Sequence changes in a 93-residue minibinder against a cyanobacterial glycosyltransferase

An exposed phenylalanine at the start of a helix is the most distinctive residue of the site described here. Its broad aromatic face offers a binder something greasy to cover, and a lysine and a serine sit just before it in the adjoining loop. The protein that carries it is a glycosyltransferase from Cyanophyceae, possibly one domain of a longer chain. Enzymes of this class transfer sugar units from donor to acceptor molecules.

Target sequence: MKILVASHTYIVDLNCEKFEALAKLEPNIEVTIIVPKKWKPGGVQNKIVETKPRQEGNFRVVPISNFSQNNQGLLTFGSDIIKLLNNFRPQIIQVEQGVKSFAYAQLITLNKLLNLQAKNVFLPGGIFPINLNFLFLI

Starting binder sequence: MSLKEFIETFRNAVQEFLGTFLEDFDPEEFRQGFINFIEVFFDFLFILFGDDFEDFIESYKKEFKEFFASKGKMTPEELLEKMDEFFDDMLKN

Modelled complex:
Amino acid sequence: MKILVASHTYIVDLNCEKFEALAKLEPNIEVTIIVPKKWKPGGVQNKIVETKPRQEGNFRVVPISNFSQNNQGLLTFGSDIIKLLNNFRPQIIQVEQGVKSFAYAQLITLNKLLNLQAKNVFLPGGIFPINLNFLFLI
Amino acid sequence: MSLKEFIETFRNAVQEFLGTFLEDFDPEEFRQGFINFIEVFFDFLFILFGDDFEDFIESYKKEFKEFFASKGKMTPEELLEKMDEFFDDMLKN
Repeated sequence: MKILVASHTYIVDLNCEKFEALAKLEPNIEVTIIVPKKWKPGGVQNKIVETKPRQEGNFRVVPISNFSQNNQGLLTFGSDIIKLLNNFRPQIIQVEQGVKSFAYAQLITLNKLLNLQAKNVFLPGGIFPINLNFLFLI
Repeated sequence: MSLKEFIETFRNAVQEFLGTFLEDFDPEEFRQGFINFIEVFFDFLFILFGDDFEDFIESYKKEFKEFFASKGKMTPEELLEKMDEFFDDMLKN
């Protein structure tokens, strides 16, 4: 099973731990997390974070070039996302943004245009991990 | 999928999702994000159809840039209406 996860929050390694744990428990689940390549997180460290790609077996984080470095609603992934989606072809696309975002509009559109037939999962309010029992029921 | 089917699918998906965003954004931030979002769409067209349609796609990308660069402030609703007119013209040709 191939799961694509999209959110700016996964530039923080700690936030990835739930998907890393899922991938370790379930070798047949492949997790690809896409994040903006350059992002300015809030808080006291007012700096742009450049995320580097990383992979461990069936888990990876893939930075994609992006527009907007600080507005999650306007976050738009560059055209490199097409090659990634065509090669990976996920069964589940999980977008962890507010209800209204350009990145969600991109992924819903590309799901149709590339004929991925993926299940779109929208999780409002940030970190809401996929339950292992839910994945096994699908 | 043909070029015309791609444009129609994109337009319909955009109207379905973005038509409900208008009150949630500062108009100028939306305008800048929207212009970039459509420019990325032209990049998708070049990747998928550029071998056969390069001049067609470049011509419309140029017209899009010139139109939106020459305009003052537009509301999100006006941007979506102009996008719709723009894609109608593309689909005729």

The phenylalanine is target F102, preceded by K100 and S101. Its helix continues through A105, Q106, I108, T109, L110, K112, L113 and L114, a mostly greasy face with a positive charge near one end. Beside it lie a short helical stretch (S79, I81, I82) and a loop (F67, N71, G73, L74, T76, F77, G78). The starting binder meets this surface with two helices and the loop between them. Binder L18, F30 and F37 all touch F102, F44 lies among S79, I81, I82 and L110, and D24 forms a salt bridge with K100.

Every structure and every outcome below is a computed prediction, and none has been measured in an experiment. Each round compares a mutated binder with the working design, meaning the best version so far, which changes only when a round says so.

Round 1 combines two mutations, T20->E at the end of helix 1 and F44->Q in helix 2. Together they are predicted to leave binding about the same, so the working design stays as it is. In the old binder, the backbone of T20 hydrogen-bonds to target K100; E20 has no steady contact. Q44 keeps I82 and L110 but leaves S79 and I81, while binder F37 gains T76. Polar glutamine seems a less natural partner for this greasy patch than phenylalanine, but the pair does not show what either mutation does alone.

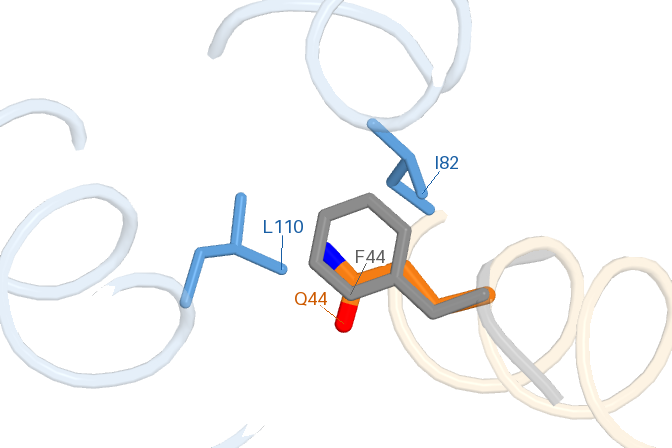
Close-up of F44->Q, with the old side chain in gray, the new one in orange and target residues I82 and L110 in blue; the old binder is laid onto the new pose. The close-ups each come from a single predicted structure, whose polar contacts are dashed; only those that persist from model to model count as bonds in the text.

Round 2 tests D43->W, in helix 2 beside target S79. The mutation is expected to hurt binding badly, and it is not kept. D43 has only a slight contact with S79, and with W43 the model finds no pose it can trust, so the new contacts cannot be read. One inference is that this spot favors a small acidic group, which tryptophan replaces with a large, mostly greasy one.

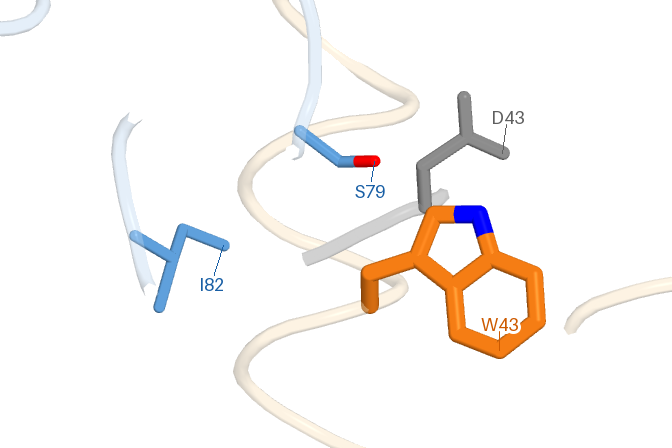
Close-up of D43->W, with target residues S79 and I82.

Round 3 tests F17->Y, in helix 1 facing the target's long helix. It is predicted to boost binding, and Y17 enters the working design. F17 rests against target Y104 and A105, whereas Y17 lies against I108. Elsewhere, binder F21 and F25 both gain contact with F102. Tyrosine keeps the aromatic ring and adds a hydroxyl, which plausibly suits a surface where greasy and polar groups mix.

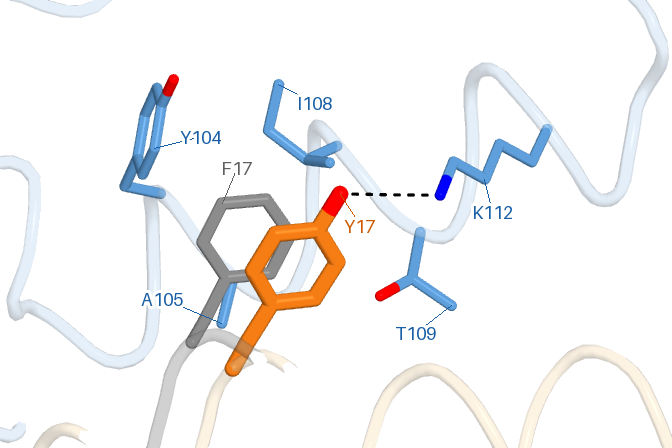
Close-up of F17->Y, with target residues Y104, A105, I108, T109 and K112.

Round 4 tests G33->A, in helix 2 where the binder passes between the target's loop and F102. No real change in binding is predicted, and G33 remains. The glycine only grazes F67, L74 and F102; the alanine makes firmer contact with all three. Binder L18 also gains A105, Q32 gains F67 and F34 gains F102. Against that, F25 leaves F102, E29 loses its hydrogen bond to N71 and F44 leaves S79. The added methyl group suits greasy neighbors, but these losses may offset it.

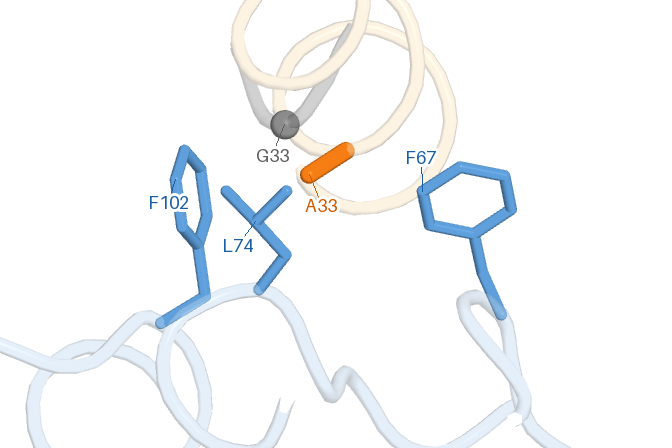
Close-up of G33->A, with target residues F67, L74 and F102.

Round 5 tests F21->M, in the loop between the binder's helices. This one is predicted to boost binding, and M21 joins Y17 in the working design. F21 touches K100, S101, F102 and A105, and M21 holds the first three while giving up A105. Methionine is greasy but flexible, so it may fit more easily against a lysine chain and an aromatic ring together.

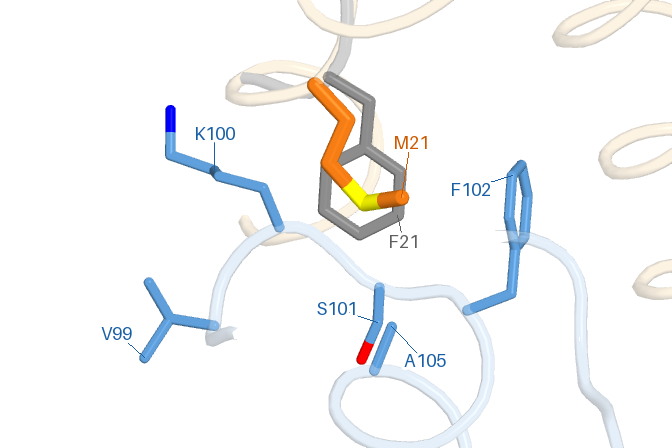
Close-up of F21->M, with target residues V99, K100, S101, F102 and A105.

Round 6 tests F30->V, in helix 2 opposite target F102. The mutation is expected to hurt binding severely, and F30 is retained. The phenylalanine lies against F102, while V30 loses that contact and merely brushes L74. Binder L18 also leaves F102, and K112 loses both its salt bridge with E16 and its hydrogen bond with Y17. New contacts from M1 to L113, Y17 to Y104 and T20 to K100 do not compensate in the prediction. Valine is probably too small, and it lacks the ring that can face another ring.

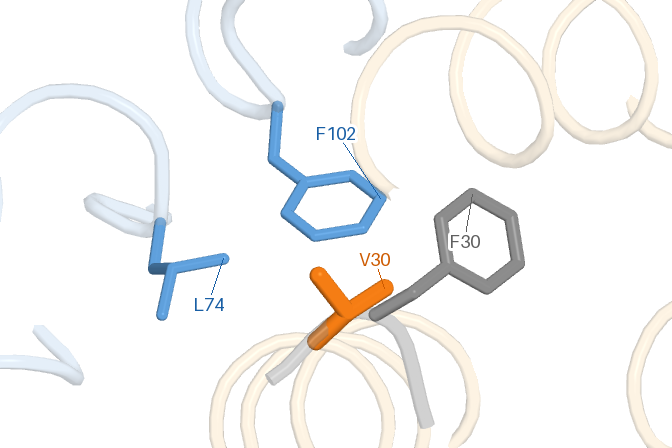
Close-up of F30->V, with target residues L74 and F102.

Round 7 returns to the connecting loop with M21->P. Binding is predicted to diminish, so M21 stays. P21 has no steady contact in place of those with K100, S101 and F102, and the whole binder shifts on the target. T9 moves from L113 to K112, A13 leaves T109, and the salt bridge between E16 and K112 is lost, although F30 gains L74. Proline is short and rigid, so it may be unable to reach what methionine reaches.

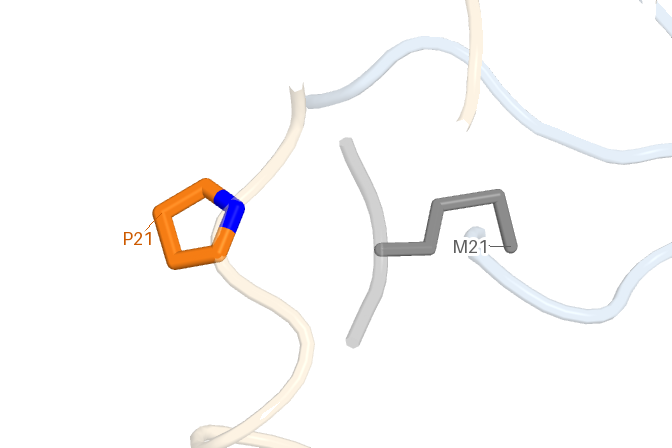
Close-up of M21->P, with the old binder laid onto the new pose and no target residue near enough to be drawn.

Round 8 tests D43->V, again beside target S79. It is expected to hurt binding by a large margin, and D43 stays. V43 actually touches S79 more firmly than the aspartate does, so local contact alone does not explain the result. T9 gains K112, but that lysine loses its salt bridge with E16 and its hydrogen bond with Y17. The loss of the acidic group is a plausible cause, since valine offers nothing polar to the serine.

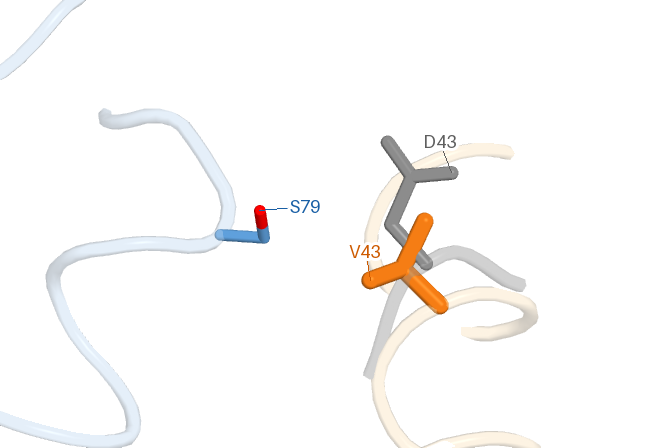
Close-up of D43->V, with target residue S79.

Round 9 combines T20->I at the end of helix 1 with D43->Q in helix 2. The pair is predicted to diminish binding, and neither mutation is carried forward. The backbone hydrogen bond from T20 to K100 disappears, leaving I20 with only light contact to V99 and K100. Q43 rests against S79, and E29 loses its hydrogen bond to N71. Glutamine is polar but lacks aspartate's charge, which may matter; still, the two mutations cannot be separated here.

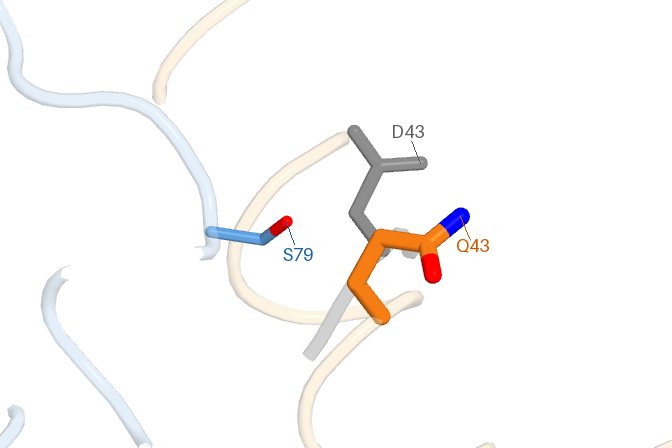
Close-up of D43->Q, with target residue S79.

Round 10 tests L48->I, toward the far end of helix 2. Binding is predicted to stay about the same, and L48 remains. The leucine has only faint contact with I82 and L114, and I48 has no steady contact at all, while nearby D43 gains a hydrogen bond to S79. Leucine and isoleucine are equally greasy and alike in size, so a small effect at a lightly used position is unsurprising.

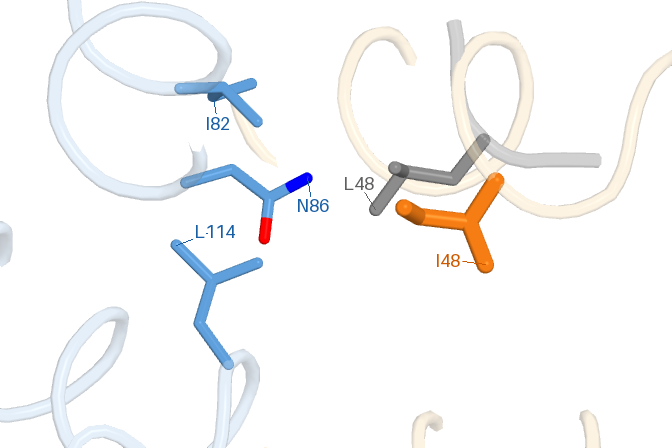
Close-up of L48->I, with target residues I82, N86 and L114.

Round 11 tests F44->L, in helix 2 against the greasy patch. It is expected to help, and L44 enters the working design beside Y17 and M21. F44 touches S79, I81, I82 and L110; L44 keeps I82 and turns to L113 and L114 instead. D43 gains a hydrogen bond to S79, while E29 loses its own to N71. A smaller, flexible aliphatic chain seems to suit a pocket lined with leucine and isoleucine.

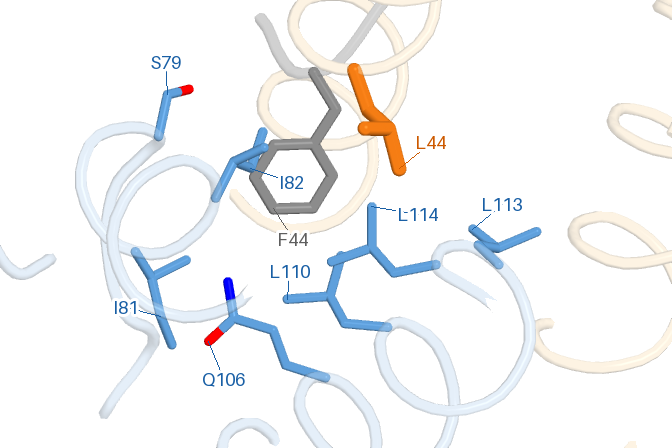
Close-up of F44->L, with target residues S79, I81, I82, Q106, L110, L113 and L114.

Round 12 tests D43->Y, beside target S79. The mutation is predicted to diminish binding, and the aspartate is kept. In the working design D43 both touches S79 and hydrogen-bonds to it. Y43 still touches S79 and adds I82, but the hydrogen bond is gone and binder I47 leaves I82. Extra aromatic surface appears to be a poor exchange for the acid.

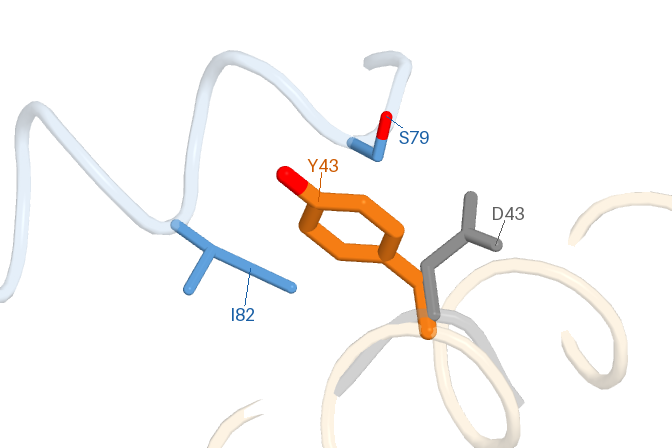
Close-up of D43->Y, with target residues S79 and I82.

Round 13 combines L18->Y in helix 1 with L44->Y in helix 2. Together they are expected to hurt binding severely, and both leucines stay. Y18 keeps F102 and adds A105. Y44 keeps I82, exchanges L113 and L114 for S79 and L110, and hydrogen-bonds to Q106. M1 gains L113, but F10 leaves T109, Q32 leaves F67 and F37 leaves A105. Two bulkier, more polar side chains may disturb the fit around them, though the share owed to each is unknown.

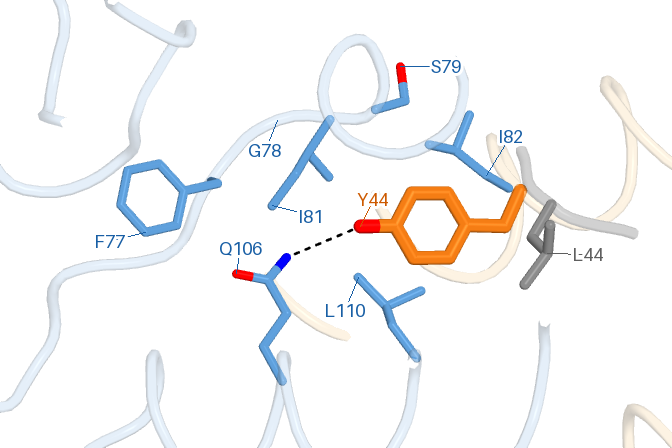
Close-up of L44->Y, with target residues F77, G78, S79, I81, I82, Q106 and L110.

Round 14 tests G33->A once more, now with M21 and L44 in place. It is predicted to boost binding, and A33 is carried forward. Where the glycine only skims F67, T76 and F102, the alanine sits firmly against F67, L74 and F102. Y17 gains Y104, V40 gains S79 and F41 gains L113, while Y17 loses its hydrogen bond to K112 and F25 leaves F102. The small greasy methyl group suits these neighbors, and its predicted value seems to depend on the surrounding sequence.

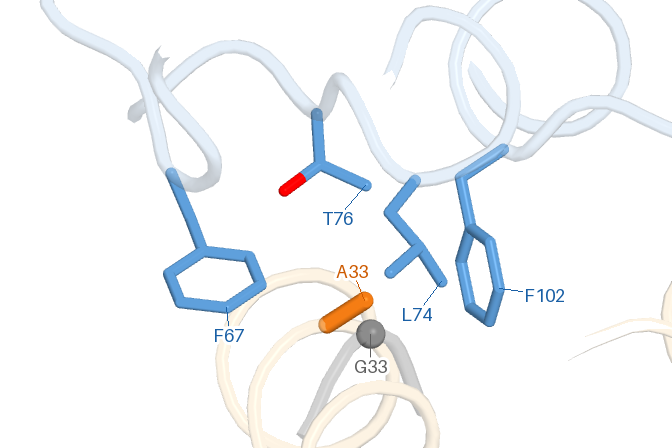
Close-up of G33->A, with target residues F67, L74, T76 and F102.

Round 15 tests A13->E, in helix 1 near the positive end of the site. No real change is predicted, and A13 remains. The alanine touches T109; E13 keeps that contact, reaches K112 and forms a salt bridge with it. Opposite charges attract, but both groups must give up some contact with water to pair, which may cancel the gain.

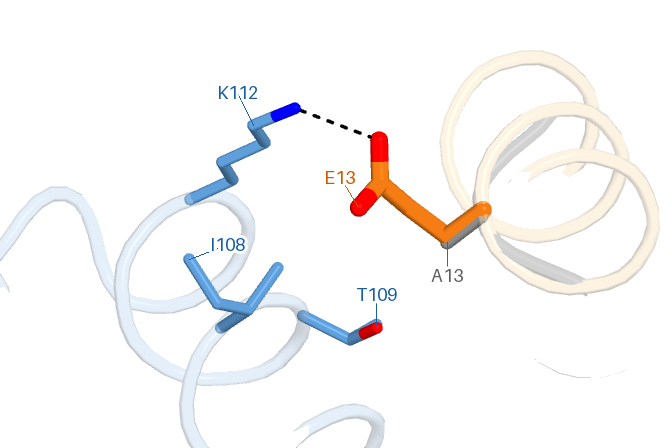
Close-up of A13->E, with target residues I108, T109 and K112.

Round 16 combines N36->V and F41->G, both in helix 2. The pair is expected to help, and both mutations enter the working design. N36 touches F67 and hydrogen-bonds to T76 and to the backbone of F77, whereas V36 touches only T76. F41 lies against L113, and G41 has no steady contact. Elsewhere, Y17 regains its hydrogen bond to K112, F25 returns to F102 and F37 gains T109, while F10 leaves T109 and Y17 leaves Y104. The direct contacts, which shrink, do not explain the improvement, and neither mutation can be credited alone.

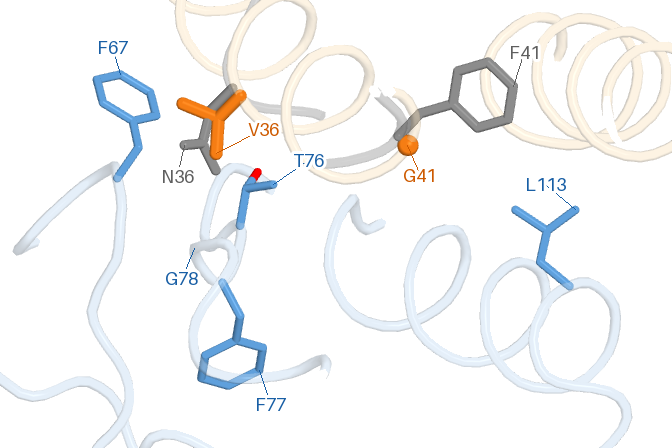
Close-up of N36->V and F41->G, with target residues F67, T76, F77, G78 and L113.

Round 17 tests L44->P, within helix 2. It is expected to hurt binding badly, and L44 stays. The leucine's contacts with I82, L113 and L114 have no readable replacement, because the model gives no dependable pose. Proline disrupts helices, which is a likely reason in the middle of one.

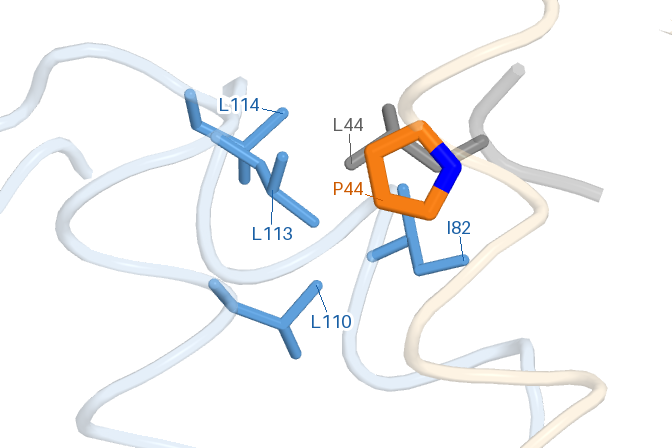
Close-up of L44->P, with target residues I82, L110, L113 and L114.

Round 18 tests A33->S, between the target's loop and F102. Binding is predicted to stay about the same, and A33 is kept. The serine holds the alanine's contacts with F67 and F102 and adds hydrogen bonds to T76 and to the backbone of L74. Its hydroxyl must also give up water to make them, which may leave little net gain.

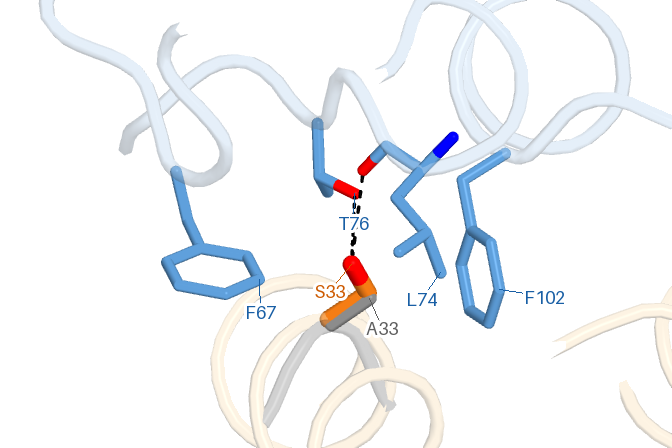
Close-up of A33->S, with target residues F67, L74, T76 and F102.

The best design overall is therefore the working design left by round 16. It carries F17->Y, F21->M, G33->A, N36->V, F41->G and F44->L, and its predicted binding is far better than that of the starting binder.

Final binder sequence: MSLKEFIETFRNAVQEYLGTMLEDFDPEEFRQAFIVFIEVGFDLLFILFGDDFEDFIESYKKEFKEFFASKGKMTPEELLEKMDEFFDDMLKN

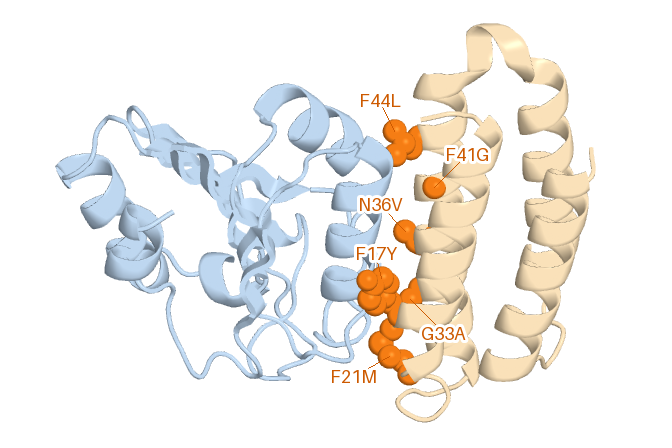
The whole final complex, with the target in pale blue, the binder in pale orange and the side chains that differ from the start as orange spheres.

For this target, the predictions favor a greasy, closely fitted center with a few well-placed polar groups. Target F102 is the hub, touched in the final model by binder L18, M21, F25, F30, A33 and F37. Position 30 should stay aromatic, since valine there is costly. Position 21 favors a flexible greasy chain: methionine is preferred to phenylalanine, and proline is to be avoided. Position 33 favors a small side chain, with alanine and serine predicted equal, though alanine's advantage over glycine appears only in the later background.

Against I82, L113 and L114, position 44 favors leucine over phenylalanine. Proline is harmful there, and tyrosine is doubtful, having been tried only alongside a second mutation. Position 43, facing S79, favors aspartate: tryptophan, valine and tyrosine each lower the predicted binding, and glutamine does so in a pair. Position 17 favors tyrosine, which in the final model touches A105 and I108 and hydrogen-bonds to K112.

The target's lysines accept acidic partners, as D24 does with K100, but an added salt bridge to K112 from position 13 brings no predicted gain. Position 48 tolerates leucine or isoleucine. Valine at 36 and glycine at 41 are favored only as a pair, and position 20 remains open because it changes only in combination. More contacts alone are not a reliable guide: what the predictions favor is the right size and polarity at each position.